Scientist: The starting design is a 72-residue minibinder: MSVEYPFTDDDGIRYRFRFGDASSGDPDLVNLVIRIHDPASGSSVVIIYPDLTEAEARRQLRRWFGDRPEPV

Its target is an LmbE family protein from Gammaproteobacteria: MIFNATKRALFISAHPDDTEFGAAGLVRVLIEKGVEVHLAVLSNPVESLPAGTDPQKLLNEQRASAEILGLKSDIHFYNYPVRKFSYYRQEILEDLIKLRESIKPDLVVTSSENDYHQDHNTLACEAIRAFKQATLLGYTHPWNTRKVVGNVFFELSEDNLSKKIEAISVFESQSQRSYSQPNVIGSLAIEAGIASGFHYAERFELVTMSVKND

A model of the two together, with the target as the first chain:
């Protein structure tokens, strides 16, 4: 049915590493199935880097992470100003429509509309508008929500989880955050596994389910 | 234990449905749990619809699978 028939998937991050934290396990599952996987990243928050750091460092970390995960397509980079996505809703929507038309994804995975970060919420809302004819999943970041509202669980292999941990570790400029630790990432996968009857899982909100008669 | 309703589609994808205990704890409600397994790739997915009446759960199953007969 819907998840076994996916041919092209698009993952969308408001900021670098959002997909890695929310969905890198699913990225690995899809790559192993031979799915064509695309990544779009809407911002480059150079302000999060130490003074004197190469302004390309975070983008290069994003490219290195994507290589670890096995993405073969070039990353679709944009430069929307961080914490101001709500001022650019129409421009974001138009760029998402262009991605829809060029990639024609069966599956789109992005931020949850329950994420209280303004950029994540803006992206989630515009993705609902842009991707009405694809299956749309929302990933959650536990540090950005008071309610975990996810009802779709993808089983992760130990290798899927290991690759997710490795991909996250590449973001050295971000390594000071407590939730970047391998044991924290592993614990979230175990919690989702308990909730779904798997050993490890990754949790998503099902926003739109598209069924195609191909 | 819950009753499972196994089904295999034309692409060989295996589905199992069960009614589980409701997340709210309400004895008149169920969780609808759908397990999907693709034996070709080995991948599995679980979908949970929490806190439904049995009528709501059966309507959700029909949206997924139409009017398929229940397994014996």
């Amino acid at each position: 049915m819907i998840f076994n028939a996916t041919k092209r998937a698009l993952f969308i991050s408001a900021h670098p590493d959002d997909t890695e934290f929310g969905a890198a396990g699913l990225v690995r599952v899809l790559i192993e199935k031979g799915v064509e996987v695309h990544l779009a990243v809407l911002s480059n928050p150079v302000e999060s880097l130490p003074a004197g750091t190469d302004p390309q460092k975070l983008l290069n970390e994003q490219r290195a992470s994507a290589e670890i995960l096995g993405l073969k397509s070039d990353i679709h980079f944009y430069n929307y100003p961080v914490r101001k996505f709500s001022y650019y809703r129409q421009e974001i929507l138009e760029d998402l429509i262009k991605l829809r038309e060029s990639i024609k994804p069966d599956l789109v995975v992005t931020s949850s509309e329950n994420d209280y970060h303004q950029d994540h919420n803006t992206l989630a809302c515009e993705a609902i508008r842009a991707f009405k004819q694809a299956t749309l999943l929302g990933y959650t970041h536990p540090w950005n929500t008071r309610k975990v509202v996810g009802n779709v669980f993808f089983e992760l292999s130990e290798d899927n989880l290991s690759k997710k941990i490795e991909a996250i570790s590449v973001f050295e400029s971000q390594s000071q955050r407590s939730y970047s630790q391998p044991n924290v990432i592993g614990s979230l996968a175990i919690e989702a596994g308990i909730a779904s009857g798997f050993h490890y899982a990754e949790r998503f909100e099902l926003v739109t389910m598209s069924v195609k008669n191909d | 234990m819950s009753v499972e309703y196994p089904f295999t589609d034309d692409d060989g994808i295996r589905y199992r449905f069960r009614f589980g205990d409701a997340s709210s704890g309400d004895p008149d409600l169920v969780n609808l749990v759908i397990r999907i397994h693709d034996p070709a790739s080995g991948s599995s997915v679980v979908i949970i619809y929490p806190d439904l009446t049995e009528a709501e759960a059966r309507r959700q199953l029909r949206r997924w699978f139409g009017d398929r007969p229940e397994p014996v």

How do they sit together?

Colleague: Binder strand 4 pairs with a target strand, with backbone hydrogen bonds from S44, V46 and I48 to target E155, F153 and N151. Binder I13, Y15, I36 and F65 lie against the target's N-terminal loop, and binder D38 forms a salt bridge with target K33. All structures and outcomes here are computed, with no binding measurements behind them.

Scientist: What does the binder mutant D9I/R35N/S41K do?

Colleague: It ranks far worse, with no reliable placement. Shortening strand 3's R35 may forfeit its contact with target F198, and the new loop lysine could repel target K33.

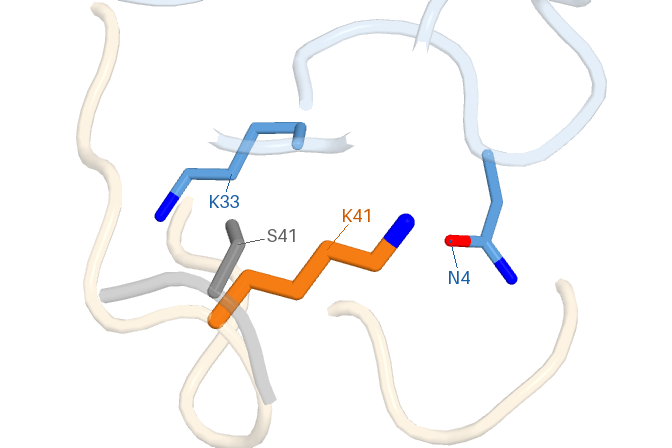
S41K near target N4 and K33, with the old side chain gray, the new one orange and target residues blue. The close-ups each come from a single predicted structure, whose polar contacts are dashed; a bond that most other predictions lack is treated as absent in the text.

Scientist: And D38E/I47L/F65V?

Colleague: It is predicted to be strongly deleterious, and the binding mode becomes uncertain. Glutamate keeps the charge facing target K33 but changes its reach, while the other edits reshape side chains touching target V152 and M1. Any could be responsible.

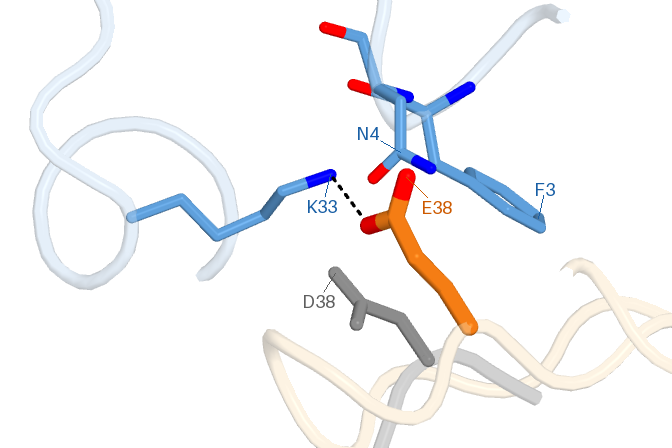
D38E with target F3, N4 and K33.

Scientist: What about I36F/D38E/I48A/Y49V?

Colleague: Again it ranks far worse, without a dependable complex. Phenylalanine might crowd target F3 where binder I36 fits, but D38E recurs and strand 4 changes too.

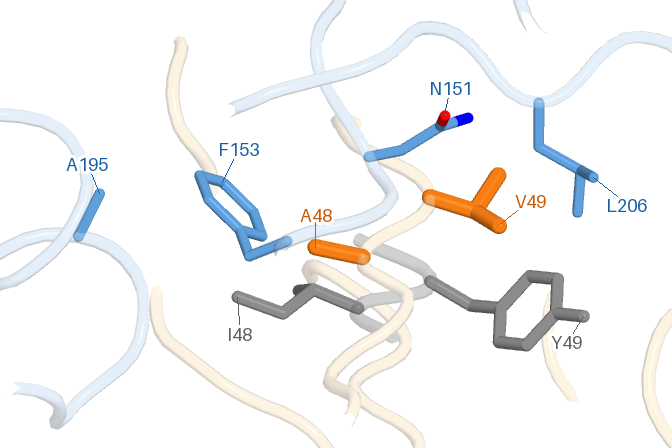
I48A/Y49V with target N151, F153, A195 and L206.

Scientist: How does D11N/Y15F/R35I fare?

Colleague: The modelled interaction gets weaker. Without its hydroxyl, strand 2's residue 15 only grazes target M1, and isoleucine loses the arginine's contact with target F198. Loop residue 11 stays marginal beside target N4.

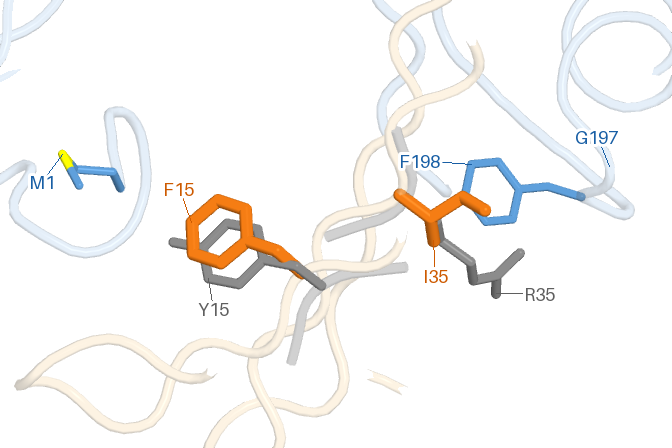
Y15F/R35I with target M1, G197 and F198.

Scientist: And S41D/V46T/I48S?

Colleague: It is predicted to be neutral. Aspartate gains a salt bridge to target K33, and threonine hydrogen-bonds to the backbone of target S196. Serine keeps the strand pairing but loses isoleucine's contact with target F153, so gains and losses may cancel.

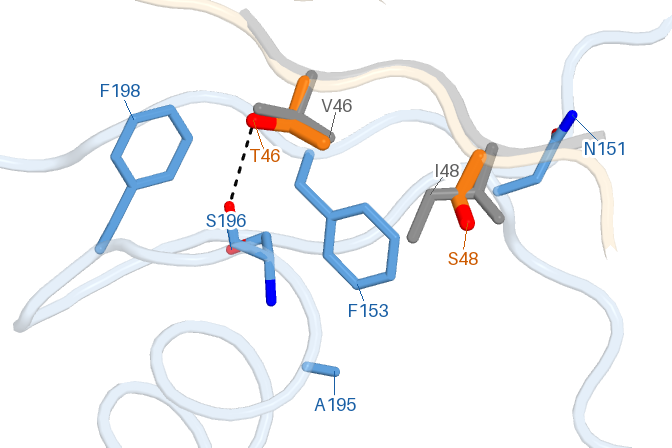
V46T/I48S with target N151, F153, S196 and F198.

Scientist: What happens with D9M/S41V/I48R/F65Y?

Colleague: This is computed to be highly unfavorable, leaving no trustworthy pose. A long, charged arginine may fit poorly beside target F153, though the edits cannot be separated.

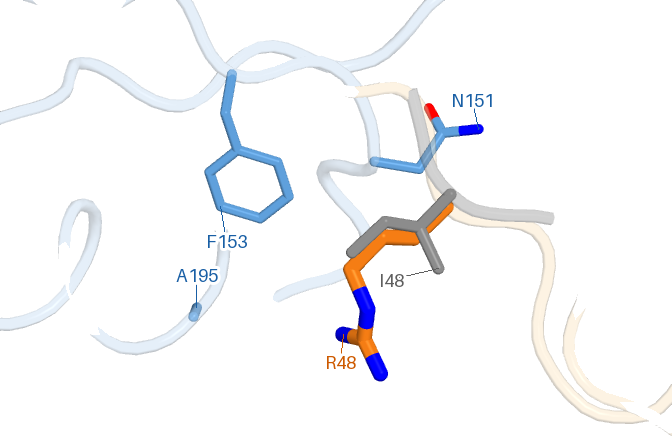
I48R with target N151, F153 and A195.

Scientist: And I13F/R35I/S41L?

Colleague: The mutant ranks far worse and cannot be placed with confidence. Binder R35 is replaced again, and a rigid ring on strand 2 could crowd target N4, which the parent's I13 touches.

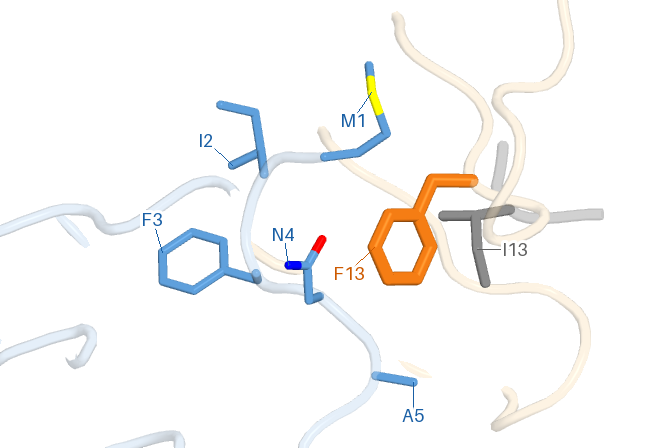
I13F with target residues M1 through A5.

Scientist: What about Y15A/S43Q/I47T?

Colleague: It ranks worse. Glutamine reaches target V29 and hydrogen-bonds to target N160, but alanine abandons target M1, and threonine puts a polar group against hydrophobic target V152. Those costs plausibly outweigh the gains.

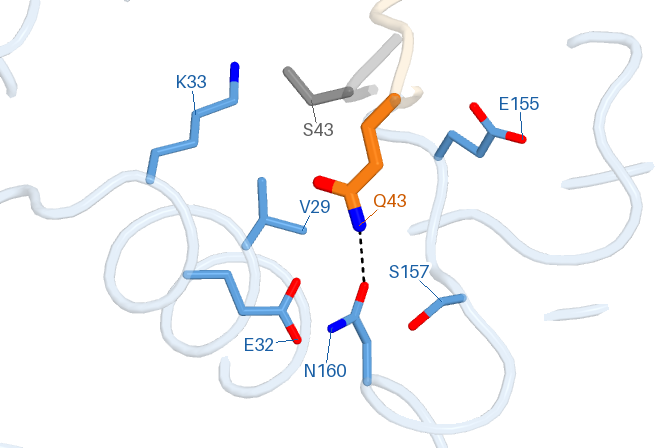
S43Q with target V29, K33 and N160.

Scientist: And R35L/I36V/I48F?

Colleague: The modelled interaction gets much weaker, and its geometry is unresolved. The edits shorten side chains meeting target F198 and F3 and add bulk beside target F153; any might spoil the fit.

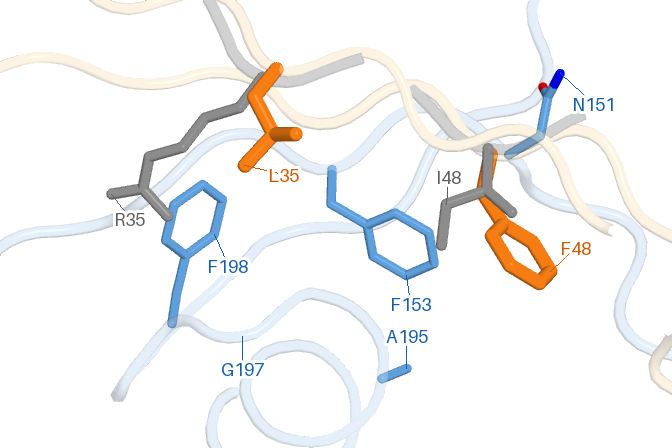
I48F/R35L with target N151, F153 and F198.

Scientist: How does G20A/V45A/I47V do?

Colleague: It ranks better and becomes the parent. On strand 4, A45 still touches target F3 and F154, and V47 still touches target V152, so smaller side chains apparently suffice. Binder D11 gains contact with target N4, while binder V46 leaves target S196. The new A20 has no stable target contact.

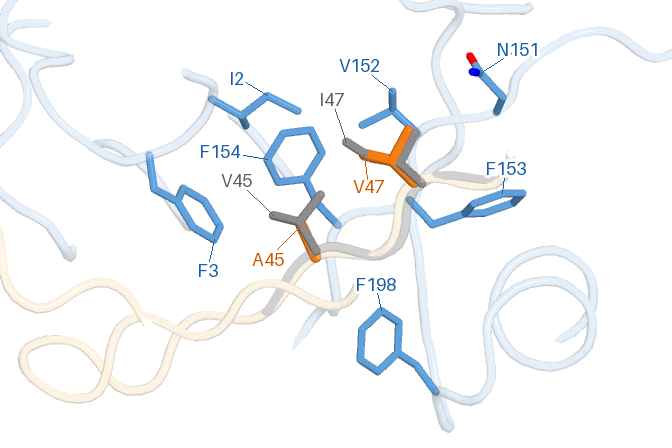
V45A/I47V with target F3, V152 and F154.

Scientist: And D9S/S43A/L61A?

Colleague: It is predicted to be strongly beneficial and is carried forward. Strand 1's serine keeps aspartate's hydrogen bond to target N4 and nestles against it. A43 keeps touching target F3, and helix residue 61 stays off the interface. Binder Y15 now hydrogen-bonds to target I2's backbone, and binder I36 meets its side chain. That closer hold on the N-terminal loop may explain the gain.

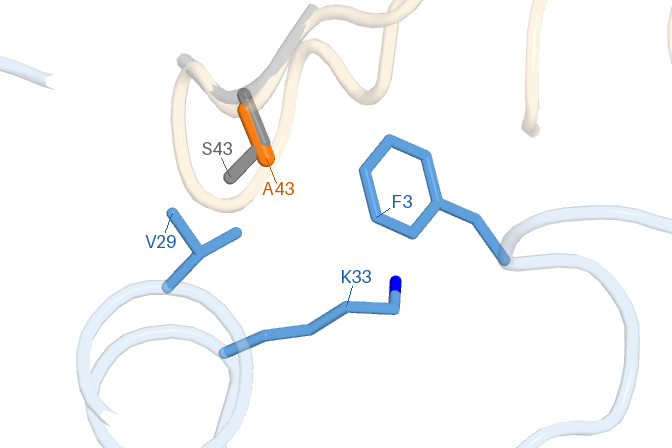
S43A with target F3, V29 and K33.

Scientist: What about S9D/D10N/S41A/A43G?

Colleague: It ranks far worse than the new parent. Residue 9 keeps its contacts, but alanine and glycine only brush target K33 and F3, and residue 10 drifts from target D214. The binder's Y15 and I36 lose target I2, and its F65 loses target M1, suggesting a loosened loop.

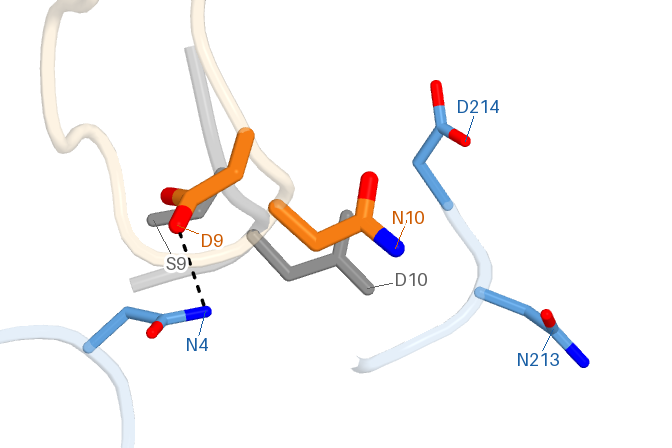
S9D/D10N with target N4, N213 and D214.

Scientist: And F7Y/S9D/V46A/P69A?

Colleague: This is computed to be unfavorable. A46 keeps valine's strand pairing and contact with target F198, while residues 7 and 69 make no lasting contact. Binder R35 gains a hydrogen bond to target S196's backbone, but the same contacts with target I2 and M1 disappear. That casts suspicion on the shared S9D without isolating it.

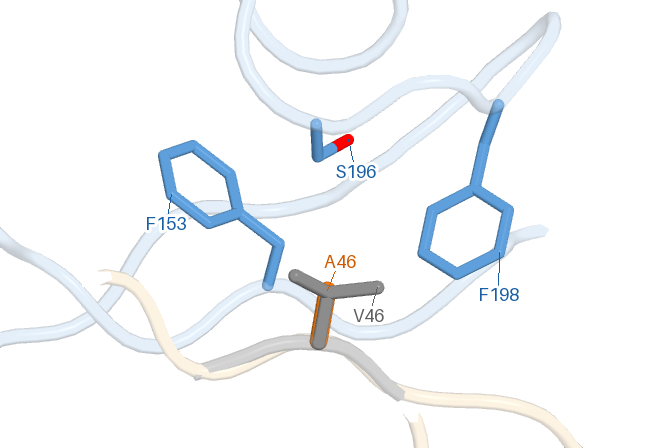
V46A with target F153, S196 and F198.

Scientist: How about V3Q/P6A/R63H/P69A?

Colleague: The modelled interaction gets stronger, making this the parent. In the helix, histidine rests against target V211, which arginine only skimmed, perhaps because a compact ring suits that hydrophobic spot. Binder D11 takes over from S9 in hydrogen-bonding to target N4. The other edits lie off the interface, so contacts cannot reveal their share.

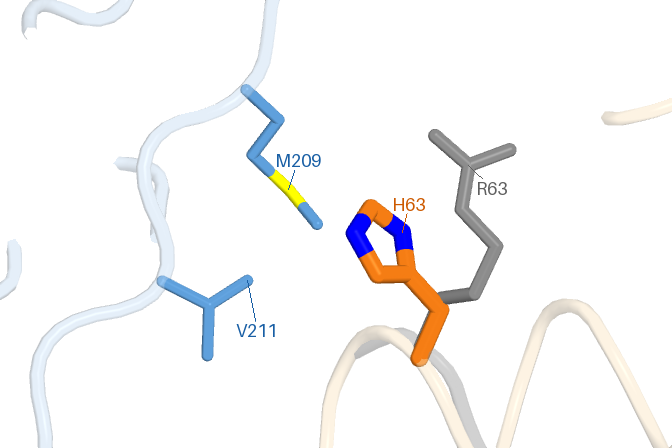
R63H with target M209 and V211.

Scientist: And F7L/D38V/S41V/R68Y?

Colleague: It is predicted to be strongly deleterious. Removing the charges at 38 and 68 breaks salt bridges to target K33 and D214, a likely cost, although V41 still touches that lysine. Residue 7 loses its faint contact with target M1, and binder D11 and Y15 lose hydrogen bonds to the N-terminal loop.

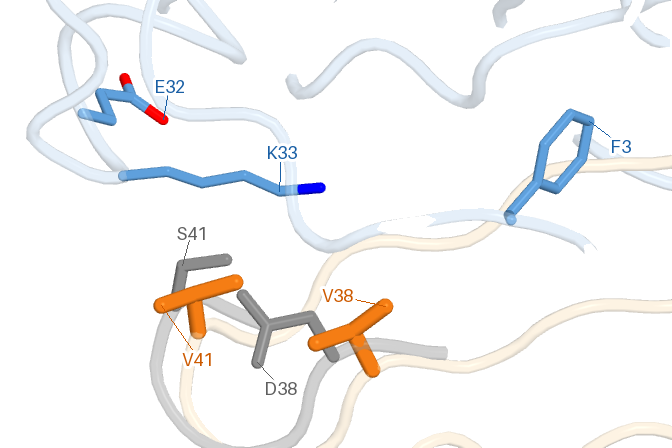
S41V/D38V with target F3, E32 and K33.

Scientist: Which design comes out best overall?

Colleague: The one combining G20A/V45A/I47V, D9S/S43A/L61A and V3Q/P6A/R63H/P69A. It ranks far better than the start, with a confidently predicted interface: MSQEYAFTSDDGIRYRFRFADASSGDPDLVNLVIRIHDPASGASAVVIYPDLTEAEARRQARHWFGDRAEPV

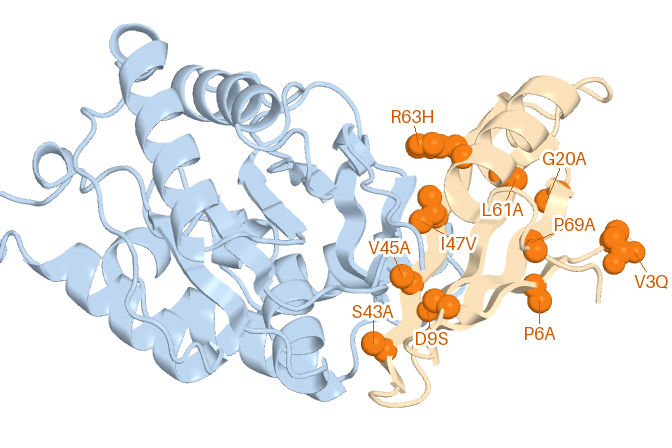
The final complex, target pale blue and binder pale orange, with side chains that differ from the start as orange spheres.

Scientist: So what does this target want from a binder?

Colleague: The predictions favor backbone pairing through binder residues 44, 46 and 48, with small hydrophobic side chains at 43, 45 and 47 against target F3, F154 and V152. They also favor enclosing the target's N-terminal loop: binder I13, I36, W64 and F65 supply hydrophobic surface, D11 and Y15 supply hydrogen bonds, and a small neutral S9 sits alongside. Around the edges, binder D38 and R68 complement the charges of target K33 and D214, and binder H63 covers target V211.

Mutants that replace binder Y15, R35 or D38, restore aspartate at 9, or put arginine or phenylalanine at 48 all rank worse. Every edit comes bundled with others, so these are patterns to avoid rather than proven individual effects.